Engineer: The binder covers a patch of helix and loops on a histidine triad (HIT) family protein, where hydrophobic side chains lie among charged ones.

The target is: MSSDAHETGTTPGDGGAPASETTSDTTSDCVFCAIADGRIPAQVVAESERSVAFEDRTPAAPVHVLVIPRRHAATVAELAEASTDDLADLFAVIPEVARAKGITDYRLMVNSGASVGQTVFHAHVHVLGGADFTEASMTPQA

The starting minibinder is: QYRSFSEKYVRQLLKMYGLSDKEIDDILKNAKMVDGKYTVKDLRKHLKAYGYSDKEIDEMFGNN

Predicted starting complex, target first:
Amino acid sequence: MSSDAHETGTTPGDGGAPASETTSDTTSDCVFCAIADGRIPAQVVAESERSVAFEDRTPAAPVHVLVIPRRHAATVAELAEASTDDLADLFAVIPEVARAKGITDYRLMVNSGASVGQTVFHAHVHVLGGADFTEASMTPQA
Amino acid sequence: QYRSFSEKYVRQLLKMYGLSDKEIDDILKNAKMVDGKYTVKDLRKHLKAYGYSDKEIDEMFGNN
């Protein structure tokens, strides 16, 4: 009996299978992990093998969708270091979000760090649309 | 029920449902924390006093 090829070796952490890279309670202590796992409800608008997109419950625009990796990483930068495929997929899902929400133009926003408004430390991209955005909306409030 | 969640998780969940930090502080100031966590049973009492129904609370936590 030939032991598995490389593909059937259930070696944790192998080749971009990173569930074990978070060291403590992060997935059980993360509402976005709970959404990605289907443990709590969300209005899912698109998803892939690597990503889930769901509506923000307190939208900042007529279209406000959050796109998250299924992998837990605190920031987009950490996601990129853990898996370039997961990072690429995160953005590749966005055209499907736009189609599902009936928009062609949108703004993408990623908050990385508490001082710039990140409150859930699970990487996520805001997809904002259905409204006019101007350069003025990029200026911090005084 | 007796499922329990960290303060961090509870704050993120309530914020996702549109509560401000001040509103969350008001709800949690009277809630019991055991071993650094809140039980859904105790949180339900305080969320109901704040105005949520049992149905809304069940949906919020994904089960009870």

Analyst: All structures and outcomes here are computed predictions, untested by experiment. The binder's first helix, including positions 8 to 17, makes most of the starting contacts. Each candidate is compared with the incumbent, the best design so far.

Engineer: What comes of changing binder lysine 8 to tyrosine, glycine 18 to serine, phenylalanine 61 to valine and glycine 62 to glutamate?

Analyst: Lys8 rests against target Asp29; the others graze the target, Gly18 at Thr58, Phe61 at Ile40 and Gly62 from Arg39 to Pro41. The set is expected to hurt badly. No reliable placement emerges, so contacts cannot explain why.

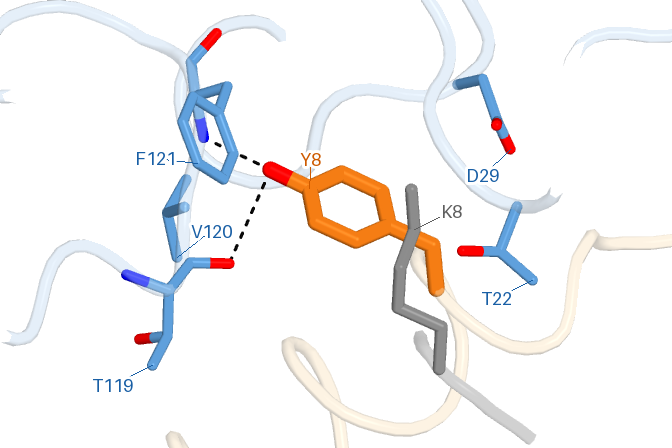
Lysine 8 to tyrosine near target Asp29, with the old side chain gray, the new orange and target residues blue. Each close-up shows one of several predicted models, with close polar atoms joined by dashes; the text counts only contacts that most of the models share.

Engineer: And lysine 8 to methionine with glutamine 12 to valine?

Analyst: Lys8 meets target Asp29, while Gln12 spans target Val31 and Val120. This pair is predicted to impair binding severely, leaving the placement uncertain. Losing a positive charge beside Asp29 may contribute.

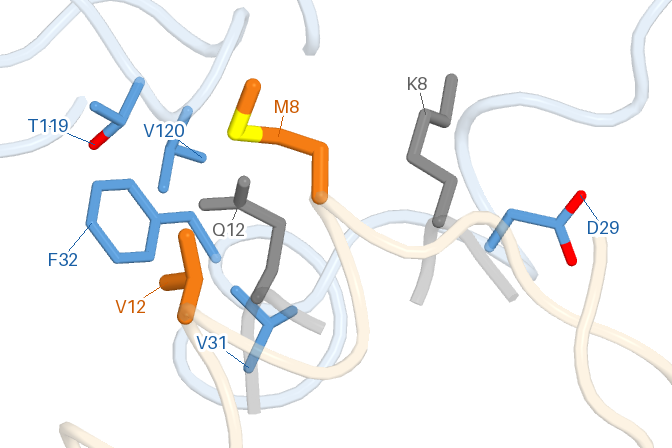
Lysine 8 to methionine and glutamine 12 to valine, near target Asp29 and Val31.

Engineer: Tyrosine 9 to valine, glutamine 12 to methionine, glycine 18 to tyrosine and glycine 62 to aspartate?

Analyst: Tyr9 covers target Asp29, Cys30 and Val31, sharing Val31 with Gln12; both loop glycines are peripheral. A far weaker binder is expected, with no settled pose. Valine may be too short to replace the ring.

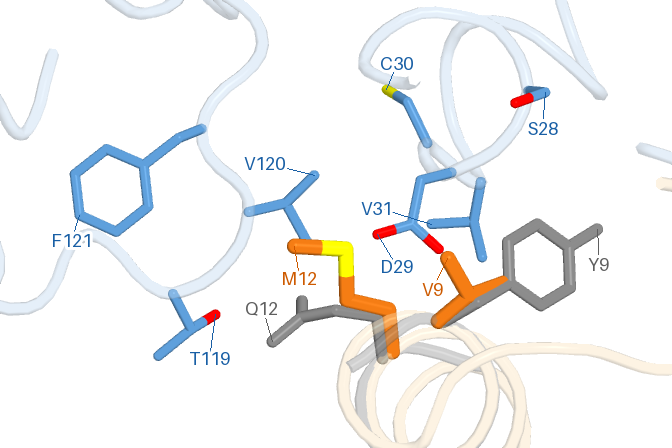
Tyrosine 9 to valine and glutamine 12 to methionine, overlaid on the earlier pose near target Val31.

Engineer: How about tyrosine 9 to leucine, aspartate 58 to phenylalanine, glutamate 59 to leucine and glycine 62 to valine?

Analyst: Beyond Tyr9's patch, Glu59 and Gly62 brush target Pro41; Asp58 has no lasting contact. The candidate is expected to reduce affinity. Yet binder Leu9, Phe5 and Leu13 reach target Ile40, and binder Arg3 hydrogen-bonds to target Arg39's backbone, gains that leave the decline unexplained.

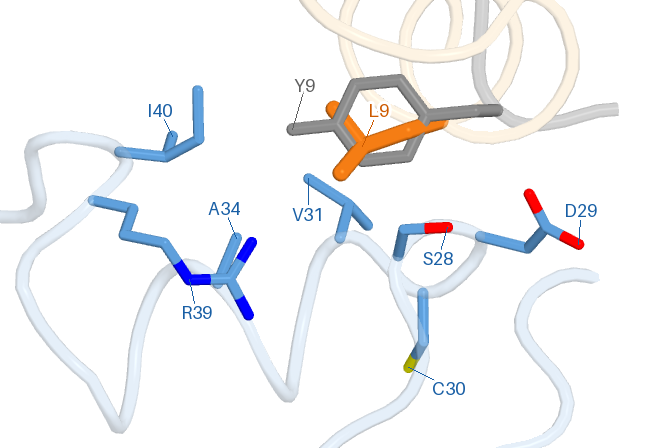
Tyrosine 9 to leucine, near target Val31 and Ile40.

Engineer: Serine 6 to asparagine, methionine 16 to leucine, glutamate 59 to leucine and phenylalanine 61 to asparagine?

Analyst: Ser6, on the first strand, hydrogen-bonds to target Asp29, and Met16 lies against target Ile35; the others are marginal. These edits are predicted to be very damaging. Docking becomes uncertain, perhaps because both contacts depend on side-chain reach.

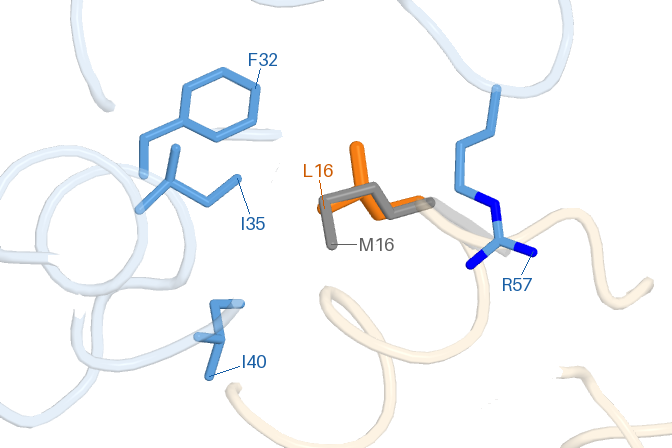
Methionine 16 to leucine, near target Phe32 and Ile35.

Engineer: Tyrosine 9 to leucine, methionine 16 to glutamine, serine 53 to aspartate and glycine 62 to leucine?

Analyst: Tyr9 and Met16 cover target Val31 and Ile35, Gly62 skims the edge, and Ser53 lacks steady contact. Predicted affinity falls sharply, without a dependable pose. Polar glutamine may suit Ile35 poorly.

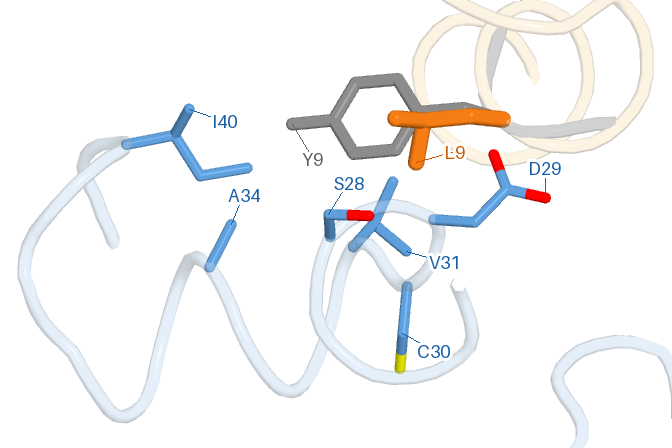
Tyrosine 9 to leucine, overlaid on the earlier pose near target Val31.

Engineer: What about tyrosine 9 to arginine with glutamine 12 to lysine?

Analyst: Both originals touch target Val31. Replacing them is expected to hurt greatly, and no clear pose remains. Crowding charges around a hydrophobic valine could outweigh any attraction to target Asp29.

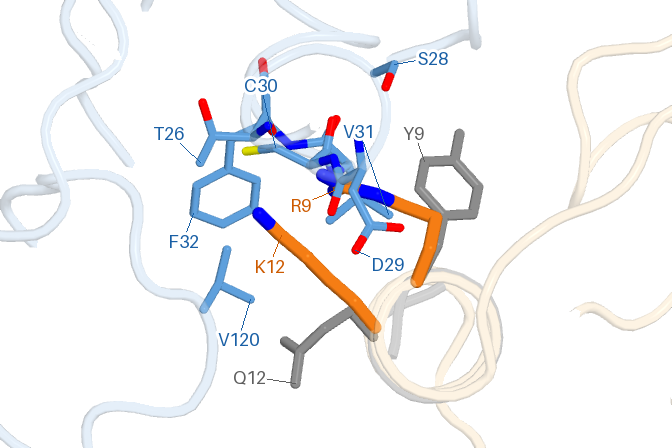
Tyrosine 9 to arginine and glutamine 12 to lysine, overlaid on the earlier pose near target Asp29 and Val31.

Engineer: Glutamine 12 to tryptophan and tyrosine 17 to aspartate?

Analyst: Gln12 touches the target valines, while Tyr17 leans on target Arg57 and hydrogen-bonds to it. The pair is predicted to impair binding heavily. Placement is unresolved; tryptophan may be too bulky, and aspartate lacks a ring to lay against arginine.

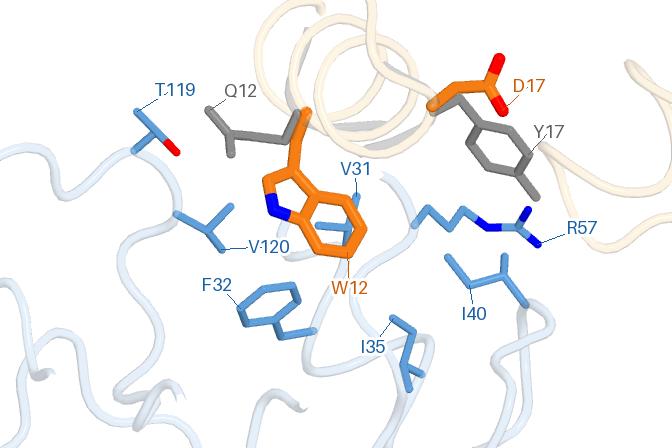
Glutamine 12 to tryptophan and tyrosine 17 to aspartate, overlaid on the earlier pose near target Val31 and Arg57.

Engineer: Glutamine 12 to serine with methionine 16 to asparagine?

Analyst: The originals cover target Val31, Val120 and Ile35. This candidate is expected to be a much weaker binder, with no trustworthy pose. Short polar side chains probably leave that hydrophobic surface uncovered.

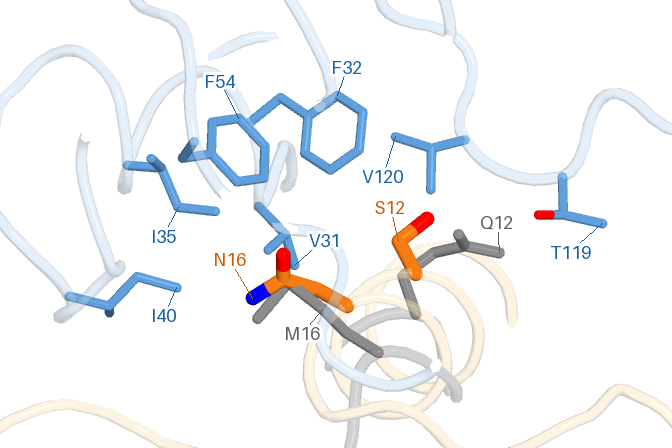
Glutamine 12 to serine and methionine 16 to asparagine, near target Val31 and Ile35.

Engineer: Tyrosine 9 to isoleucine, lysine 41 to glutamate, serine 53 to threonine and asparagine 63 to methionine?

Analyst: Only Tyr9 steadily touches the target, from Asp29 to Val31. The combination is predicted to be highly damaging and has no definite placement. Isoleucine branches close to the backbone, which may fit this helix poorly.

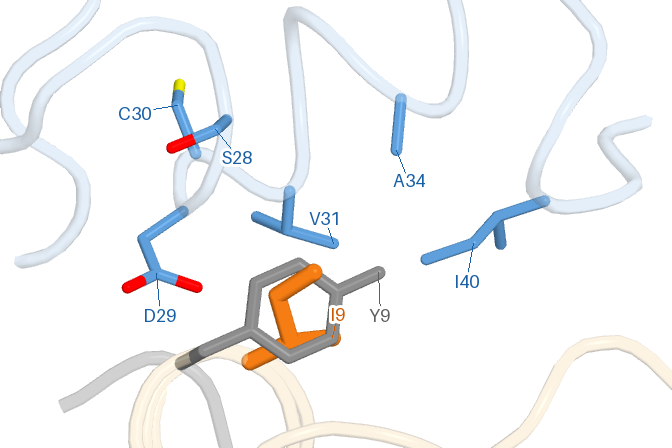
Tyrosine 9 to isoleucine, near target Cys30 and Val31.

Engineer: Glutamine 12 to leucine and glycine 62 to aspartate?

Analyst: Gln12 sits against the target valines, and Gly62 grazes the target loop around Ile40. The edits are expected to reduce affinity steeply, leaving docking unclear. Either the lost amide or glycine's lost flexibility could matter.

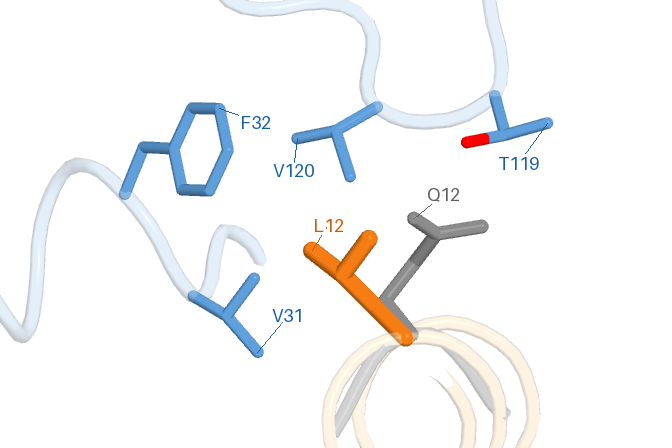
Glutamine 12 to leucine, overlaid on the earlier pose near target Val31 and Val120.

Engineer: Serine 6 to asparagine, tyrosine 9 to alanine, tyrosine 17 to tryptophan and phenylalanine 61 to isoleucine?

Analyst: The originals meet target Asp29, Val31, Arg57 and, faintly, Ile40, respectively. This is expected to hurt considerably. The binder shifts, both hydrogen bonds vanish, and Ala9 hardly reaches the target. Binder Gln12 leaves Val31, and Met16 trades target Ile35 for Phe32. These losses plausibly outweigh new packing on Ile40.

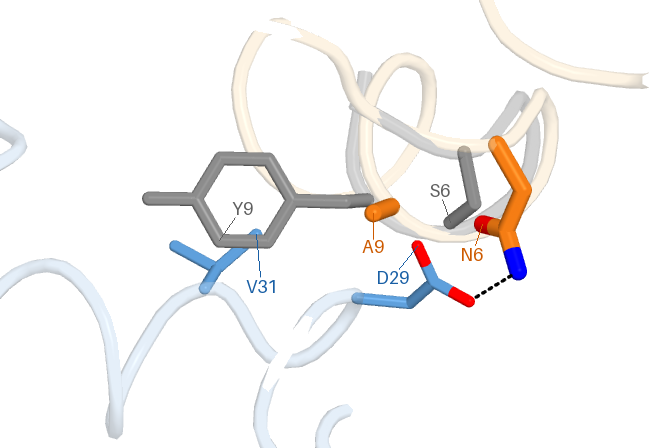
Serine 6 to asparagine and tyrosine 9 to alanine near target Asp29 and Val31, with the old binder overlaid on the new pose.

Engineer: Tyrosine 9 to leucine, valine 34 to lysine, glycine 62 to asparagine and asparagine 63 to methionine?

Analyst: Tyr9 covers target Asp29 through Val31, Gly62 is peripheral, and the other two lack steady contact. A weaker binder is expected. Asn62 hydrogen-bonds to target Arg39's backbone, but Leu9 keeps only Asp29, possibly a poor trade.

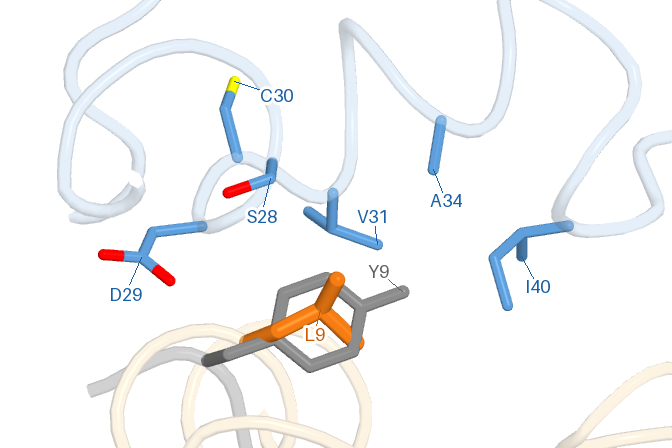
Tyrosine 9 to leucine, near target Asp29 and Val31.

Engineer: Tyrosine 9 to leucine with aspartate 25 to asparagine?

Analyst: Tyr9 covers that same stretch; Asp25, in the second helix, has no stable contact. The pair is predicted to improve binding greatly and becomes the incumbent. The pose shifts: Leu9 keeps tyrosine's partners and joins binder Phe5 and Leu13 on target Ile40, while binder Arg3 bonds to target Arg39's backbone. Smaller leucine may permit closer seating, but an earlier losing candidate gains these contacts too, so the accompanying edits seem to matter.

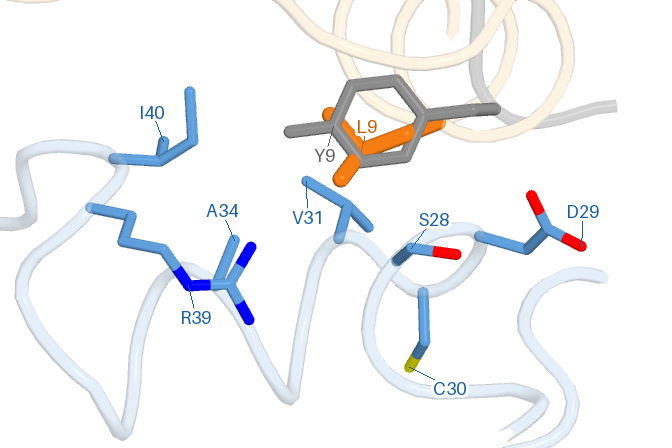
Tyrosine 9 to leucine, near target Val31, Arg39 and Ile40.

Engineer: From there, leucine 14 to phenylalanine, lysine 15 to arginine, aspartate 21 to lysine and asparagine 63 to lysine?

Analyst: None steadily touches the target in the incumbent. Together the edits are expected to enhance affinity, and all carry forward. Arg15 brushes target Thr119, while the binder loses Arg3's hydrogen bond, Leu9's contact with Ile40 and Met16's with Arg57. The contacts do not explain the gain.

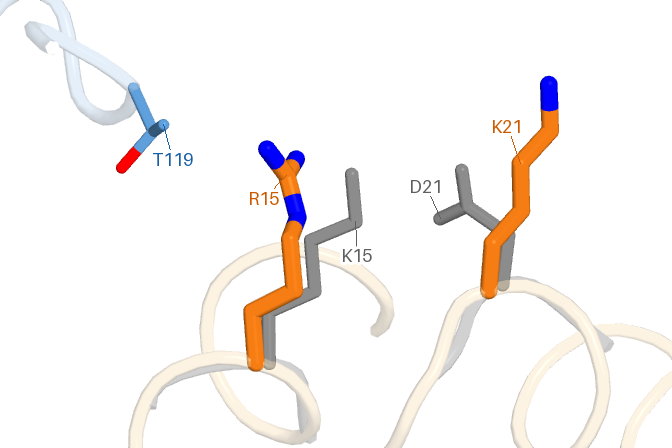
Lysine 15 to arginine and aspartate 21 to lysine, with target Thr119.

Engineer: Arginine 3 to proline, leucine 9 to phenylalanine, arginine 15 to histidine and phenylalanine 61 to tryptophan?

Analyst: Leu9 lies along target Asp29 through Val31; the rest make glancing contacts. The set is predicted to be severely damaging. Phe9 adds target Ala34 and Ile40, and His15 hydrogen-bonds to target Thr119, but binder Phe5 and Leu13 lose Ile40, and Met16 loses Val31. The ring may wedge its neighbours away.

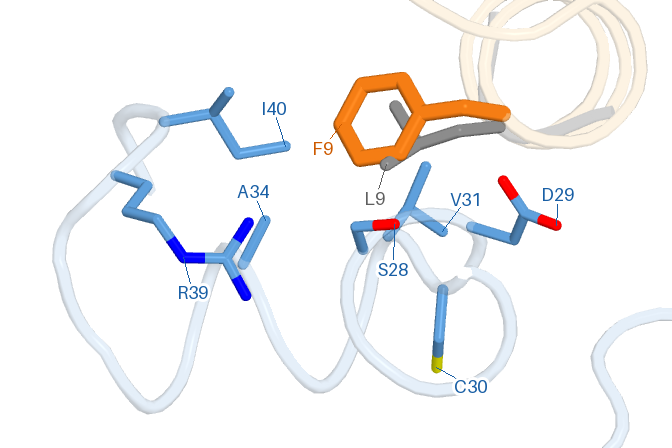
Leucine 9 to phenylalanine, near target Ala34 and Ile40.

Engineer: Arginine 15 to glycine and lysine 37 to methionine?

Analyst: Arg15 only skims target Thr119, and Lys37 has no regular contact. The edits are predicted to be tolerated, with little change, so the incumbent stays. Neither replacement holds the target, suggesting that the touch on Thr119 matters little.

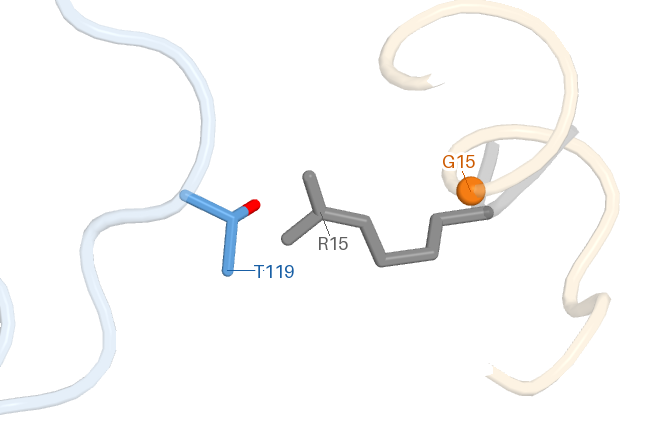
Arginine 15 to glycine, with target Thr119.

Engineer: Leucine 9 to methionine, tyrosine 17 to tryptophan, glutamate 59 to arginine and glycine 62 to leucine?

Analyst: Leu9 covers target Asp29 through Val31, Tyr17 bonds to target Arg57, and the others graze target Pro41, with Glu59 also near Arg57. This is expected to hurt badly, with no credible pose. Tryptophan lacks tyrosine's hydroxyl, and Arg59 might repel Arg57.

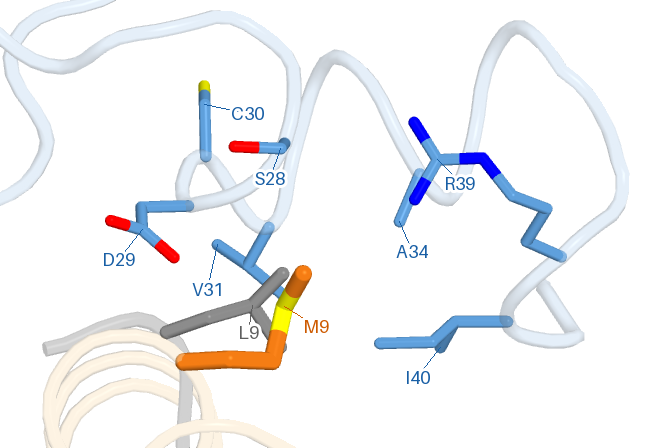
Leucine 9 to methionine, near target Cys30 and Val31.

Engineer: Which design comes out best?

Analyst: The incumbent carrying Leu9, Phe14, Arg15, Lys21, Asn25 and Lys63. It is expected to be a far stronger binder than the start, with a confidently modelled interface.

Its sequence is: QYRSFSEKLVRQLFRMYGLSKKEINDILKNAKMVDGKYTVKDLRKHLKAYGYSDKEIDEMFGKN

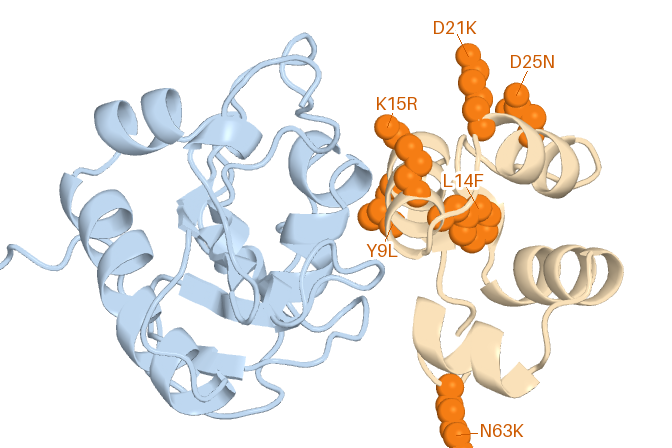
The final complex, with the target pale blue, the binder pale orange and side chains differing from the start as orange spheres.

Engineer: So what does this target want?

Analyst: The predictions favor hydrophobic cover from binder Phe5, Leu9, Leu13 and Met16 over target Val31, Phe32, Ile35 and Ile40. Polar groups secure the rim: binder Ser6 hydrogen-bonds to target Asp29 and the Ser28 backbone, Gln12 to target Val31's backbone, and Tyr17 to target Arg57, while binder Lys8 rests against Asp29.

At position 9 they favor leucine, though only in some combinations. They disfavor candidates with small, charged or beta-branched residues there, or phenylalanine or methionine, and those replacing binder Ser6, Lys8, Gln12, Met16, Tyr17, Gly18, Glu59, Phe61 or Gly62. Because every edit comes with others, these preferences remain inferences from combinations.